# A nanobody against the J domain of yeast DnaJ-like protein 1

We start from a nanobody of 117 residues: QVQLQESGGGLVQPGGSLRLSCAASGFTFSYRVMRWYRQAPGEEREFVAFIIIRIGLTNYADSVKGRFTISRDNGKNTLYLQMNSLKPEDTAVYFCVAKNVMSGDSWGQGTQVTVSS

Its target is the J domain of DnaJ-like protein 1 from Saccharomyces cerevisiae: DTEYYDLLGVSTTASSIEIKKAYRKKSIQEHPDKNPNDPTATERFQAISEAYQVLGDDDLRAKYDKYGRK

The nanobody sits on a mostly helical surface. CDR1 lies along target Gln46 to Gln53, CDR2 reaches target Glu3, Glu50 and the stretch from Leu60 to Tyr67, and CDR3 spans target Tyr23 and Asp57. Every structure and every effect on binding here is a computational judgment, with nothing measured.

Numbering runs sequentially along each chain, and residues are the binder's unless marked as the target's. Each mutant is built on the best design so far, the parent.

## Y31V+R32F+V101L

Tyr31 lies against target Gln46, Ala47 and Glu50, Arg32 grazes target Gln53, and Val101 nestles among target Tyr23, Ser49, Tyr52 and Gln53. How does this mutant compare with the parent?

Its predicted affinity falls far short, and it cannot be placed reliably. Losing the ring or crowding position 101 could be responsible.

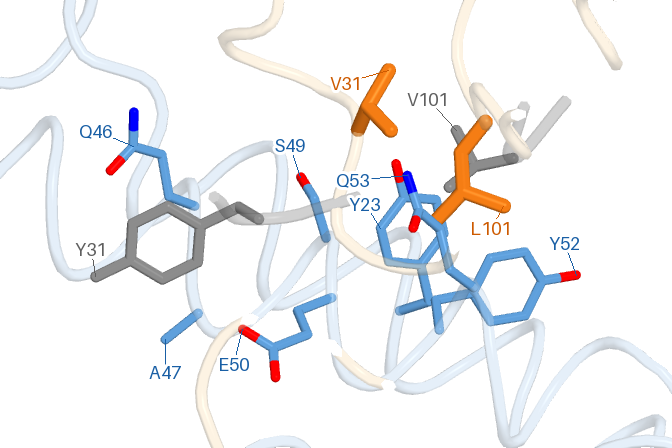
V101L and Y31V near target Tyr23, Gln46 and Gln53, with old side chains gray, new ones orange and target residues blue. The close-ups each come from a single predicted structure, whose polar contacts are dashed; a bond that most other predictions lack is treated as absent in the text.

## S30D+Y31G

Ser30 brushes target Glu50, beside the helix surface that Tyr31 covers. True or false: these edits strengthen binding?

False; predicted binding is much weaker, with no dependable pose. Glycine removes the ring, and aspartate may repel the target's nearby glutamates.

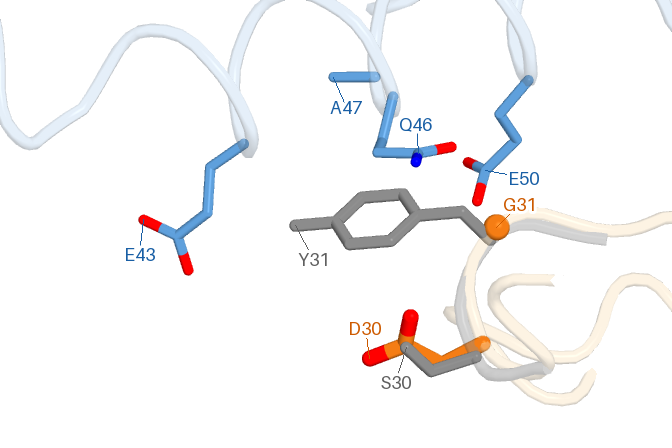
Y31G and S30D laid onto the parent's pose, near target Glu43, Gln46 and Glu50.

## Y31F+S103G

Tyr31, resting on target Gln46, Ala47 and Glu50, gives up its hydroxyl. Ser103 in CDR3 has no steady partner. What is the impact on binding?

Predicted strength increases, and this becomes the parent. Phe31 keeps those contacts and its backbone hydrogen bond to target Gln53. Leu57 gains target Gly68, while Arg35 loses its salt bridge to target Asp57 and Val101 leaves target Gln53. These shifts do not explain the gain, and neither edit can claim it alone.

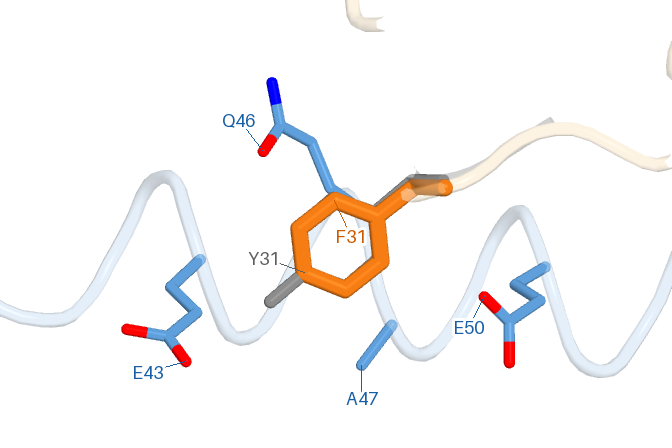
Y31F beside target Glu43, Gln46, Ala47 and Glu50.

## F50R+I55P+L57T

In CDR2, Phe50 leans on target Leu60 and Lys63, Ile55 on target Arg69, and Leu57 on target Tyr67 and Gly68. In which direction does binding move?

Sharply downward in the prediction, leaving the pose uncertain. Plausibly the patch needs its hydrophobic cover, arginine repels target Lys63, or proline distorts the loop.

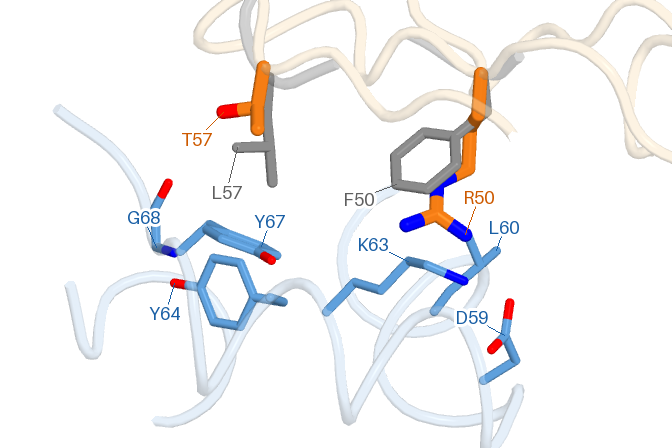
L57T and F50R laid onto the parent's pose, near target Leu60, Lys63 and Tyr67.

## T58I

Thr58 in CDR2 makes no lasting contact with the target. How does isoleucine compare?

It outperforms the parent in predicted affinity and is carried forward. Ile58 has no steady partner either, so contacts offer no explanation; an effect on the shape of CDR2 is one possibility.

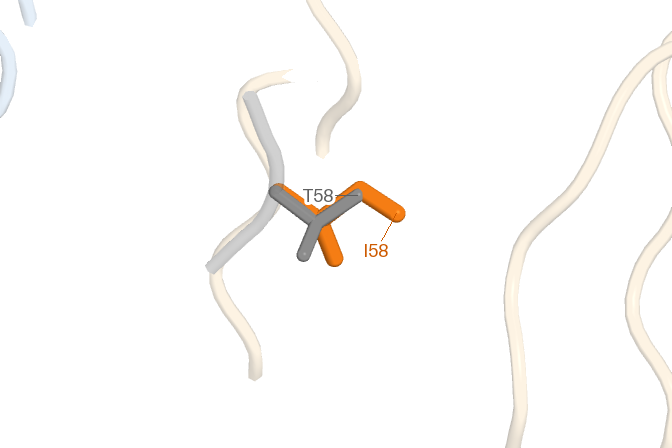
T58I, with no target residue close enough to draw.

## R54K+I55V+L57S

Arg54 forms salt bridges with target Glu3 and Glu50, Ile55 skims target Tyr4 and Glu50, and Leu57 meets target Tyr64, Tyr67 and Gly68. Is it true that these edits tighten binding?

No; modelled binding weakens greatly, and no clear pose emerges. All three side chains shrink, so they may no longer reach their partners.

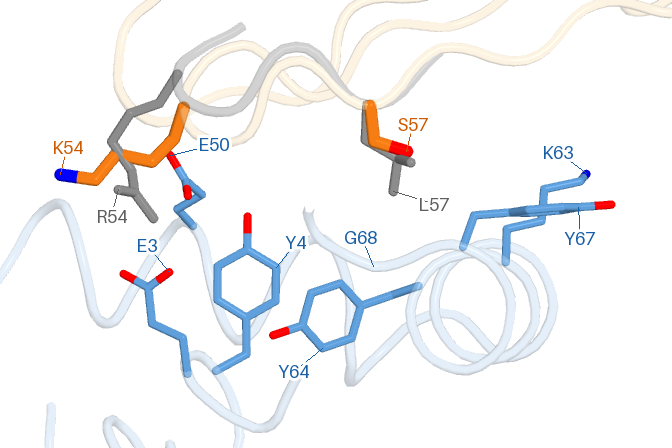
R54K and L57S laid onto the parent's pose, near target Glu3, Glu50 and Tyr67.

## T28N+L57T+K99N

Thr28 hydrogen-bonds to target Gln46, and Leu57 rests against target Tyr64 and Tyr67. Lys99 pairs with target Asp57 while lying along target Gln53 and Leu60. What happens to binding strength?

It is predicted to drop steeply, with no trustworthy placement. Asparagine cannot keep the salt bridge and threonine offers less nonpolar surface than leucine; either may matter.

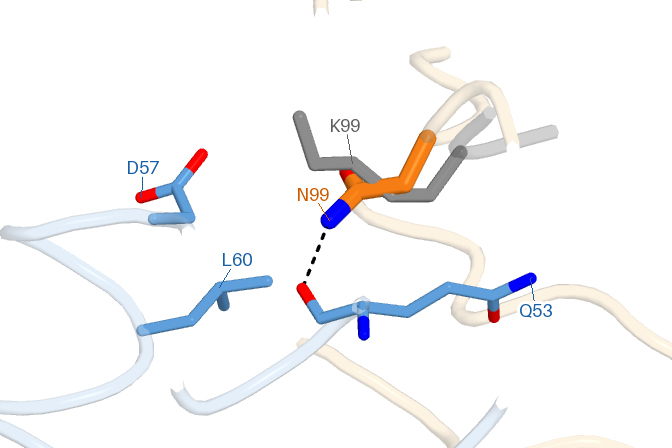
K99N beside target Gln53, Asp57 and Leu60.

## F31S+R54Q

Phe31 covers target Glu43, Gln46, Ala47 and Glu50, while Arg54 bridges target Glu3 and Glu50. Which way do these edits push binding?

Far downward, by computation, and the pose is unresolved. A ring and a positive charge vanish together, which probably loosens the hold around target Glu50.

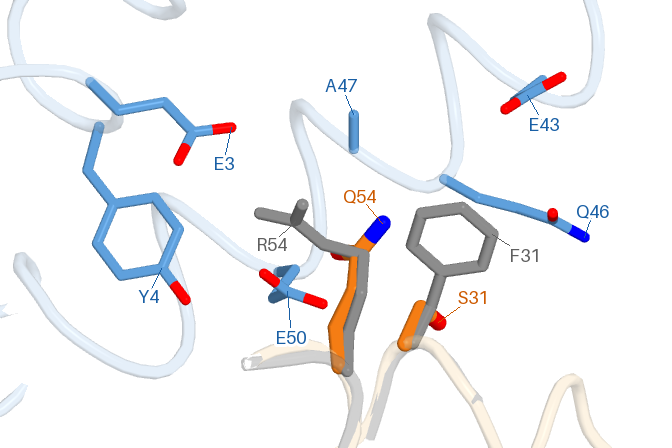
F31S and R54Q laid onto the parent's pose, near target Glu3, Gln46 and Glu50.

## T28Y+S30R+M102E

Thr28 has its hydrogen bond to target Gln46, whereas Ser30 and Met102 only graze target Glu50 and Lys20, respectively. How does this mutant stand against the parent?

It comes out ahead in predicted affinity and becomes the parent. Tyr28 trades the hydrogen bond for contact across target Thr42 and Gln46. Arg30 forms a salt bridge with target Glu43, and Glu102 another with target Arg24. Ile55 gains target Tyr4 and Tyr64, while Phe31 loses target Glu50. Complementary charges at underused positions plausibly help, though no edit is isolated.

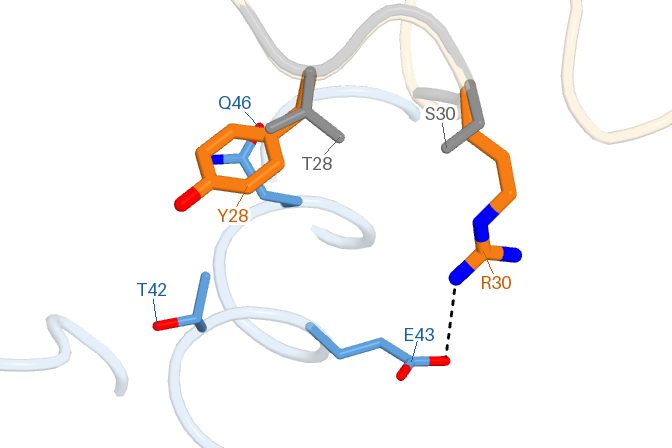
T28Y and S30R beside target Thr42, Glu43 and Gln46.

## F50V+K99H+V101M

Phe50 touches target Leu60 and Lys63, Lys99 pairs with target Asp57, and Val101 meets target Tyr23, Ser49 and Tyr52. True or false: binding improves?

False; it is predicted to weaken. Val50 keeps only target Leu60, His99 keeps only target Gln53, and Met101 exchanges target Ser49 for Gln53. Leu57 picks up target Lys63, but Glu102 parts from target Arg24. The lost salt bridges are a likely cost.

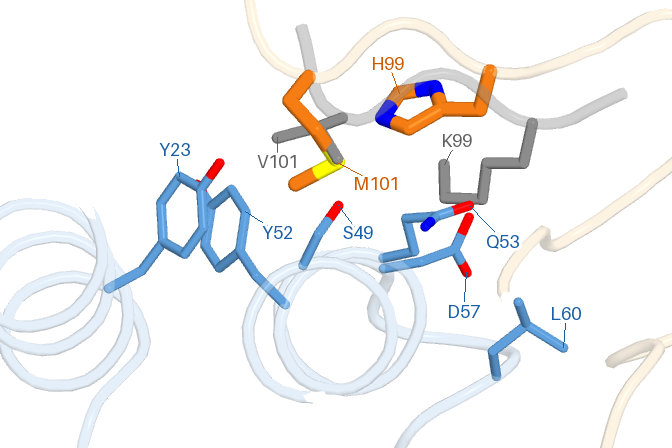
V101M and K99H near target Tyr23, Gln53 and Asp57.

## R30H+R35W+N59R

In this parent, Arg30 pairs with target Glu43, Arg35 again pairs with target Asp57, and Asn59 touches target Lys63. What is the effect on binding?

Computed strength decreases greatly, and the binder finds no settled position. Two target acids lose an arginine partner, and Arg59 may repel target Lys63.

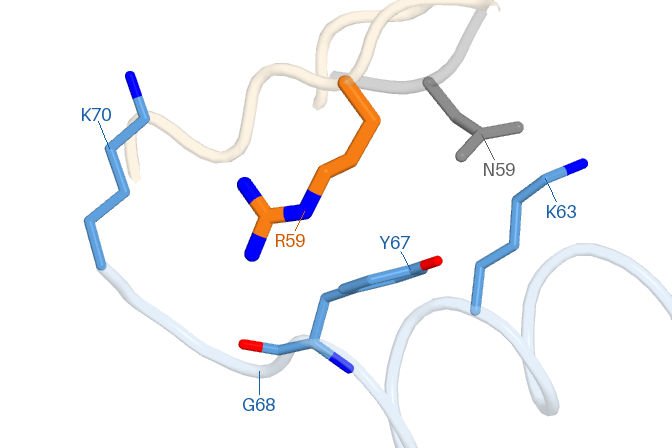
N59R near target Lys63, Tyr67 and Lys70.

## F31Y+G103S

Phe31 lies on target Glu43, Gln46 and Ala47, and Gly103 has no stable contact. Where does restoring both starting residues push binding?

Nowhere much; the prediction stays about level, and we keep the parent. Tyr31 touches target Glu50 in place of Glu43, Arg30 loses its salt bridge, and Val101 trades target Tyr23 for Gln53. Either ring seems acceptable, and the earlier gain apparently depends on the surrounding sequence.

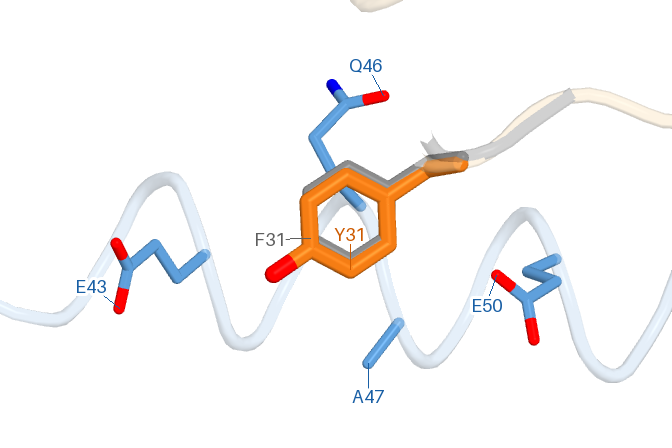
F31Y beside target Glu43, Gln46, Ala47 and Glu50.

## F31I

The Phe31 ring, spread over target Glu43, Gln46 and Ala47, becomes a branched aliphatic group. How does the mutant compare?

It falls far below the parent in predicted affinity. Ile31 retains only target Gln46 and the backbone bond to target Gln53. Tyr28 and Arg30 lose their partners, although Phe47, Arg54 and Asn59 gain contacts elsewhere. This single edit suggests that hydrophobicity is not enough: a flat ring may seat the neighboring part of CDR1.

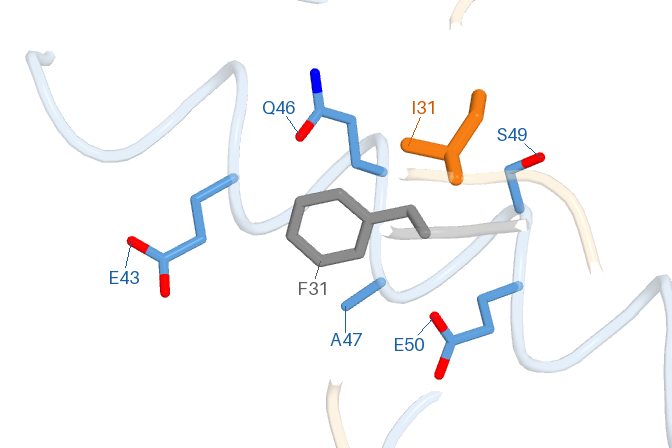
F31I near target Glu43, Gln46 and Ala47.

## F31K+I52W

Phe31 covers the helix around target Ala47, and Ile52 fits against target Tyr4, Glu50 and Val54. Do these edits strengthen binding?

They do not; predicted binding is far weaker, without a credible pose. Lysine probably cannot replace the ring despite the nearby acids, and tryptophan may overfill position 52.

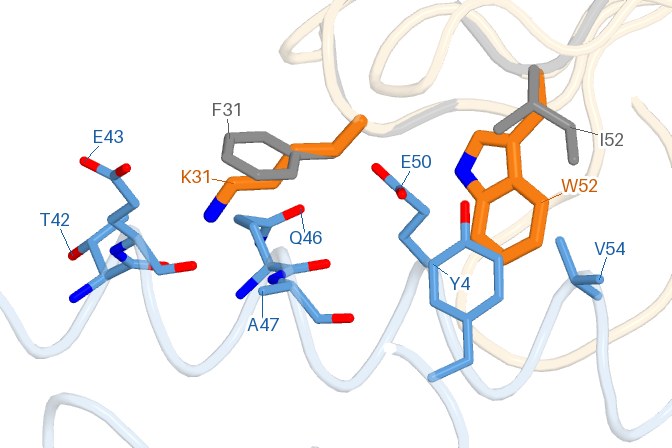
F31K and I52W laid onto the parent's pose, near target Tyr4, Gln46 and Val54.

## R54K

Arg54 lies against target Glu50 and forms salt bridges with both it and target Glu3. What impact does lysine have?

Predicted strength decreases sharply. Lys54 still touches target Glu50 but makes neither bridge; Phe31 also loses target Glu43, and Val101 target Tyr52. The charge is unchanged, so arginine's reach and broad guanidinium group probably make the difference.

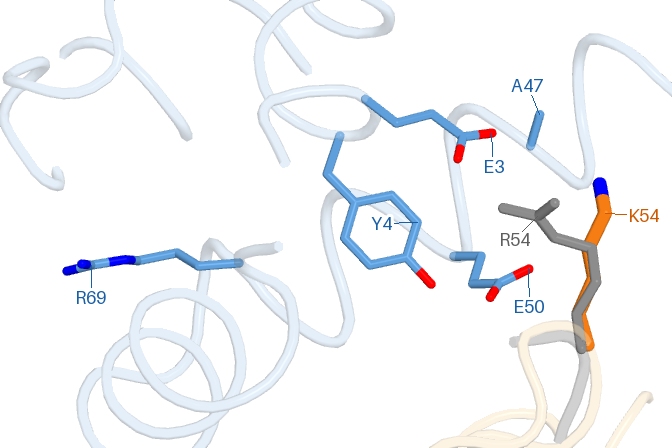
R54K near target Glu3, Tyr4 and Glu50.

## R30T+V33A+I52Y

Arg30 pairs with target Glu43. Val33 touches target Leu60 and bonds through its backbone to target Gln53, while Ile52 meets target Tyr4, Glu50 and Val54. In which direction does binding go?

Steeply downward in the model, with the placement in doubt. Tyrosine, like tryptophan, may be too bulky at 52, but the lost charge and the trimmed valine could also contribute.

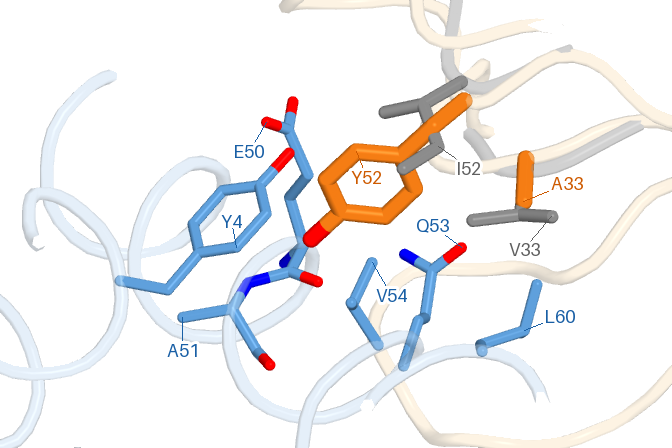
I52Y and V33A laid onto the parent's pose, near target Tyr4, Val54 and Leu60.

## F31M+N59T+V101I

Phe31 rests around target Ala47, Asn59 on target Lys63, and Val101 among target Tyr23, Ser49 and Tyr52. How does this mutant measure up?

Its expected affinity is far below the parent's, and no reliable pose appears. That fits a need for a ring at 31, without clearing the other edits.

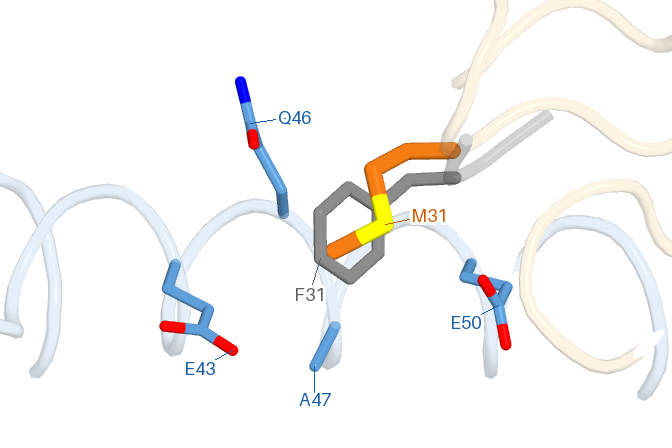
F31M beside target Glu43, Gln46, Ala47 and Glu50.

## Y28D+R35G+R54Y

Tyr28 covers target Thr42 and Gln46, Arg35 pairs with target Asp57, and Arg54 with target Glu3 and Glu50. True or false: binding gets stronger?

False; it is predicted to be much weaker, and the pose is undetermined. Removing two arginines and adding an acid probably suits this acidic surface poorly.

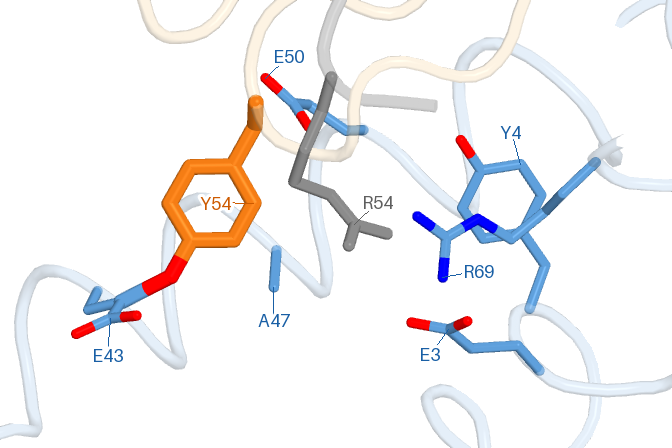
R54Y near target Glu3, Tyr4 and Glu50.

## The resulting design and what the target wants

The best design carries T28Y+S30R+Y31F+T58I+M102E+S103G. It has a confidently modelled interface and is predicted to bind far better than the start.

Its sequence is: QVQLQESGGGLVQPGGSLRLSCAASGFYFRFRVMRWYRQAPGEEREFVAFIIIRIGLINYADSVKGRFTISRDNGKNTLYLQMNSLKPEDTAVYFCVAKNVEGGDSWGQGTQVTVSS

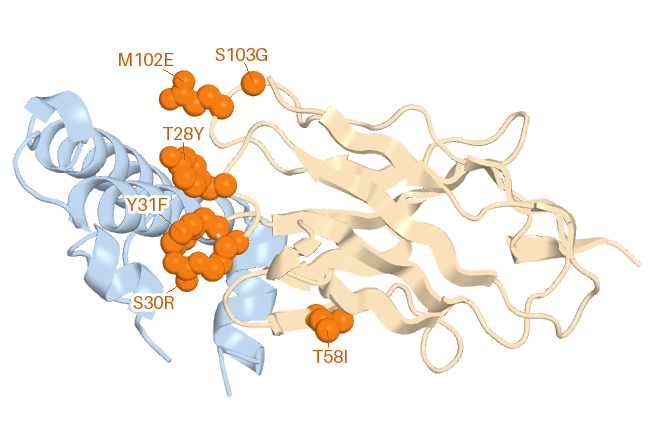
The whole final complex, with the target pale blue, the binder pale orange and side chains that differ from the start as orange spheres.

The predictions most clearly favor an aromatic ring at 31, over target Gln46 and Ala47, and arginine at 54, between target Glu3 and Glu50. They also favor isoleucine over threonine at 58, for reasons the contacts leave open.

Evidence from combined edits is less direct. It favors Arg30 facing target Glu43, Arg35 and Lys99 facing target Asp57, and Glu102 facing target Arg24. It also favors fitted nonpolar surfaces: Tyr28 on target Thr42 and Gln46, Phe50 on target Leu60, Ile52 on target Val54, Ile55 and Leu57 against the target's tyrosines, and Val101 by target Tyr23 and Tyr52.

The predictions argue against losing the ring at 31 or replacing Arg54, even with lysine. More tentatively, they discourage bulky aromatics at 52, small polar residues at 57, and stripping positive charge from opposite the target's acids.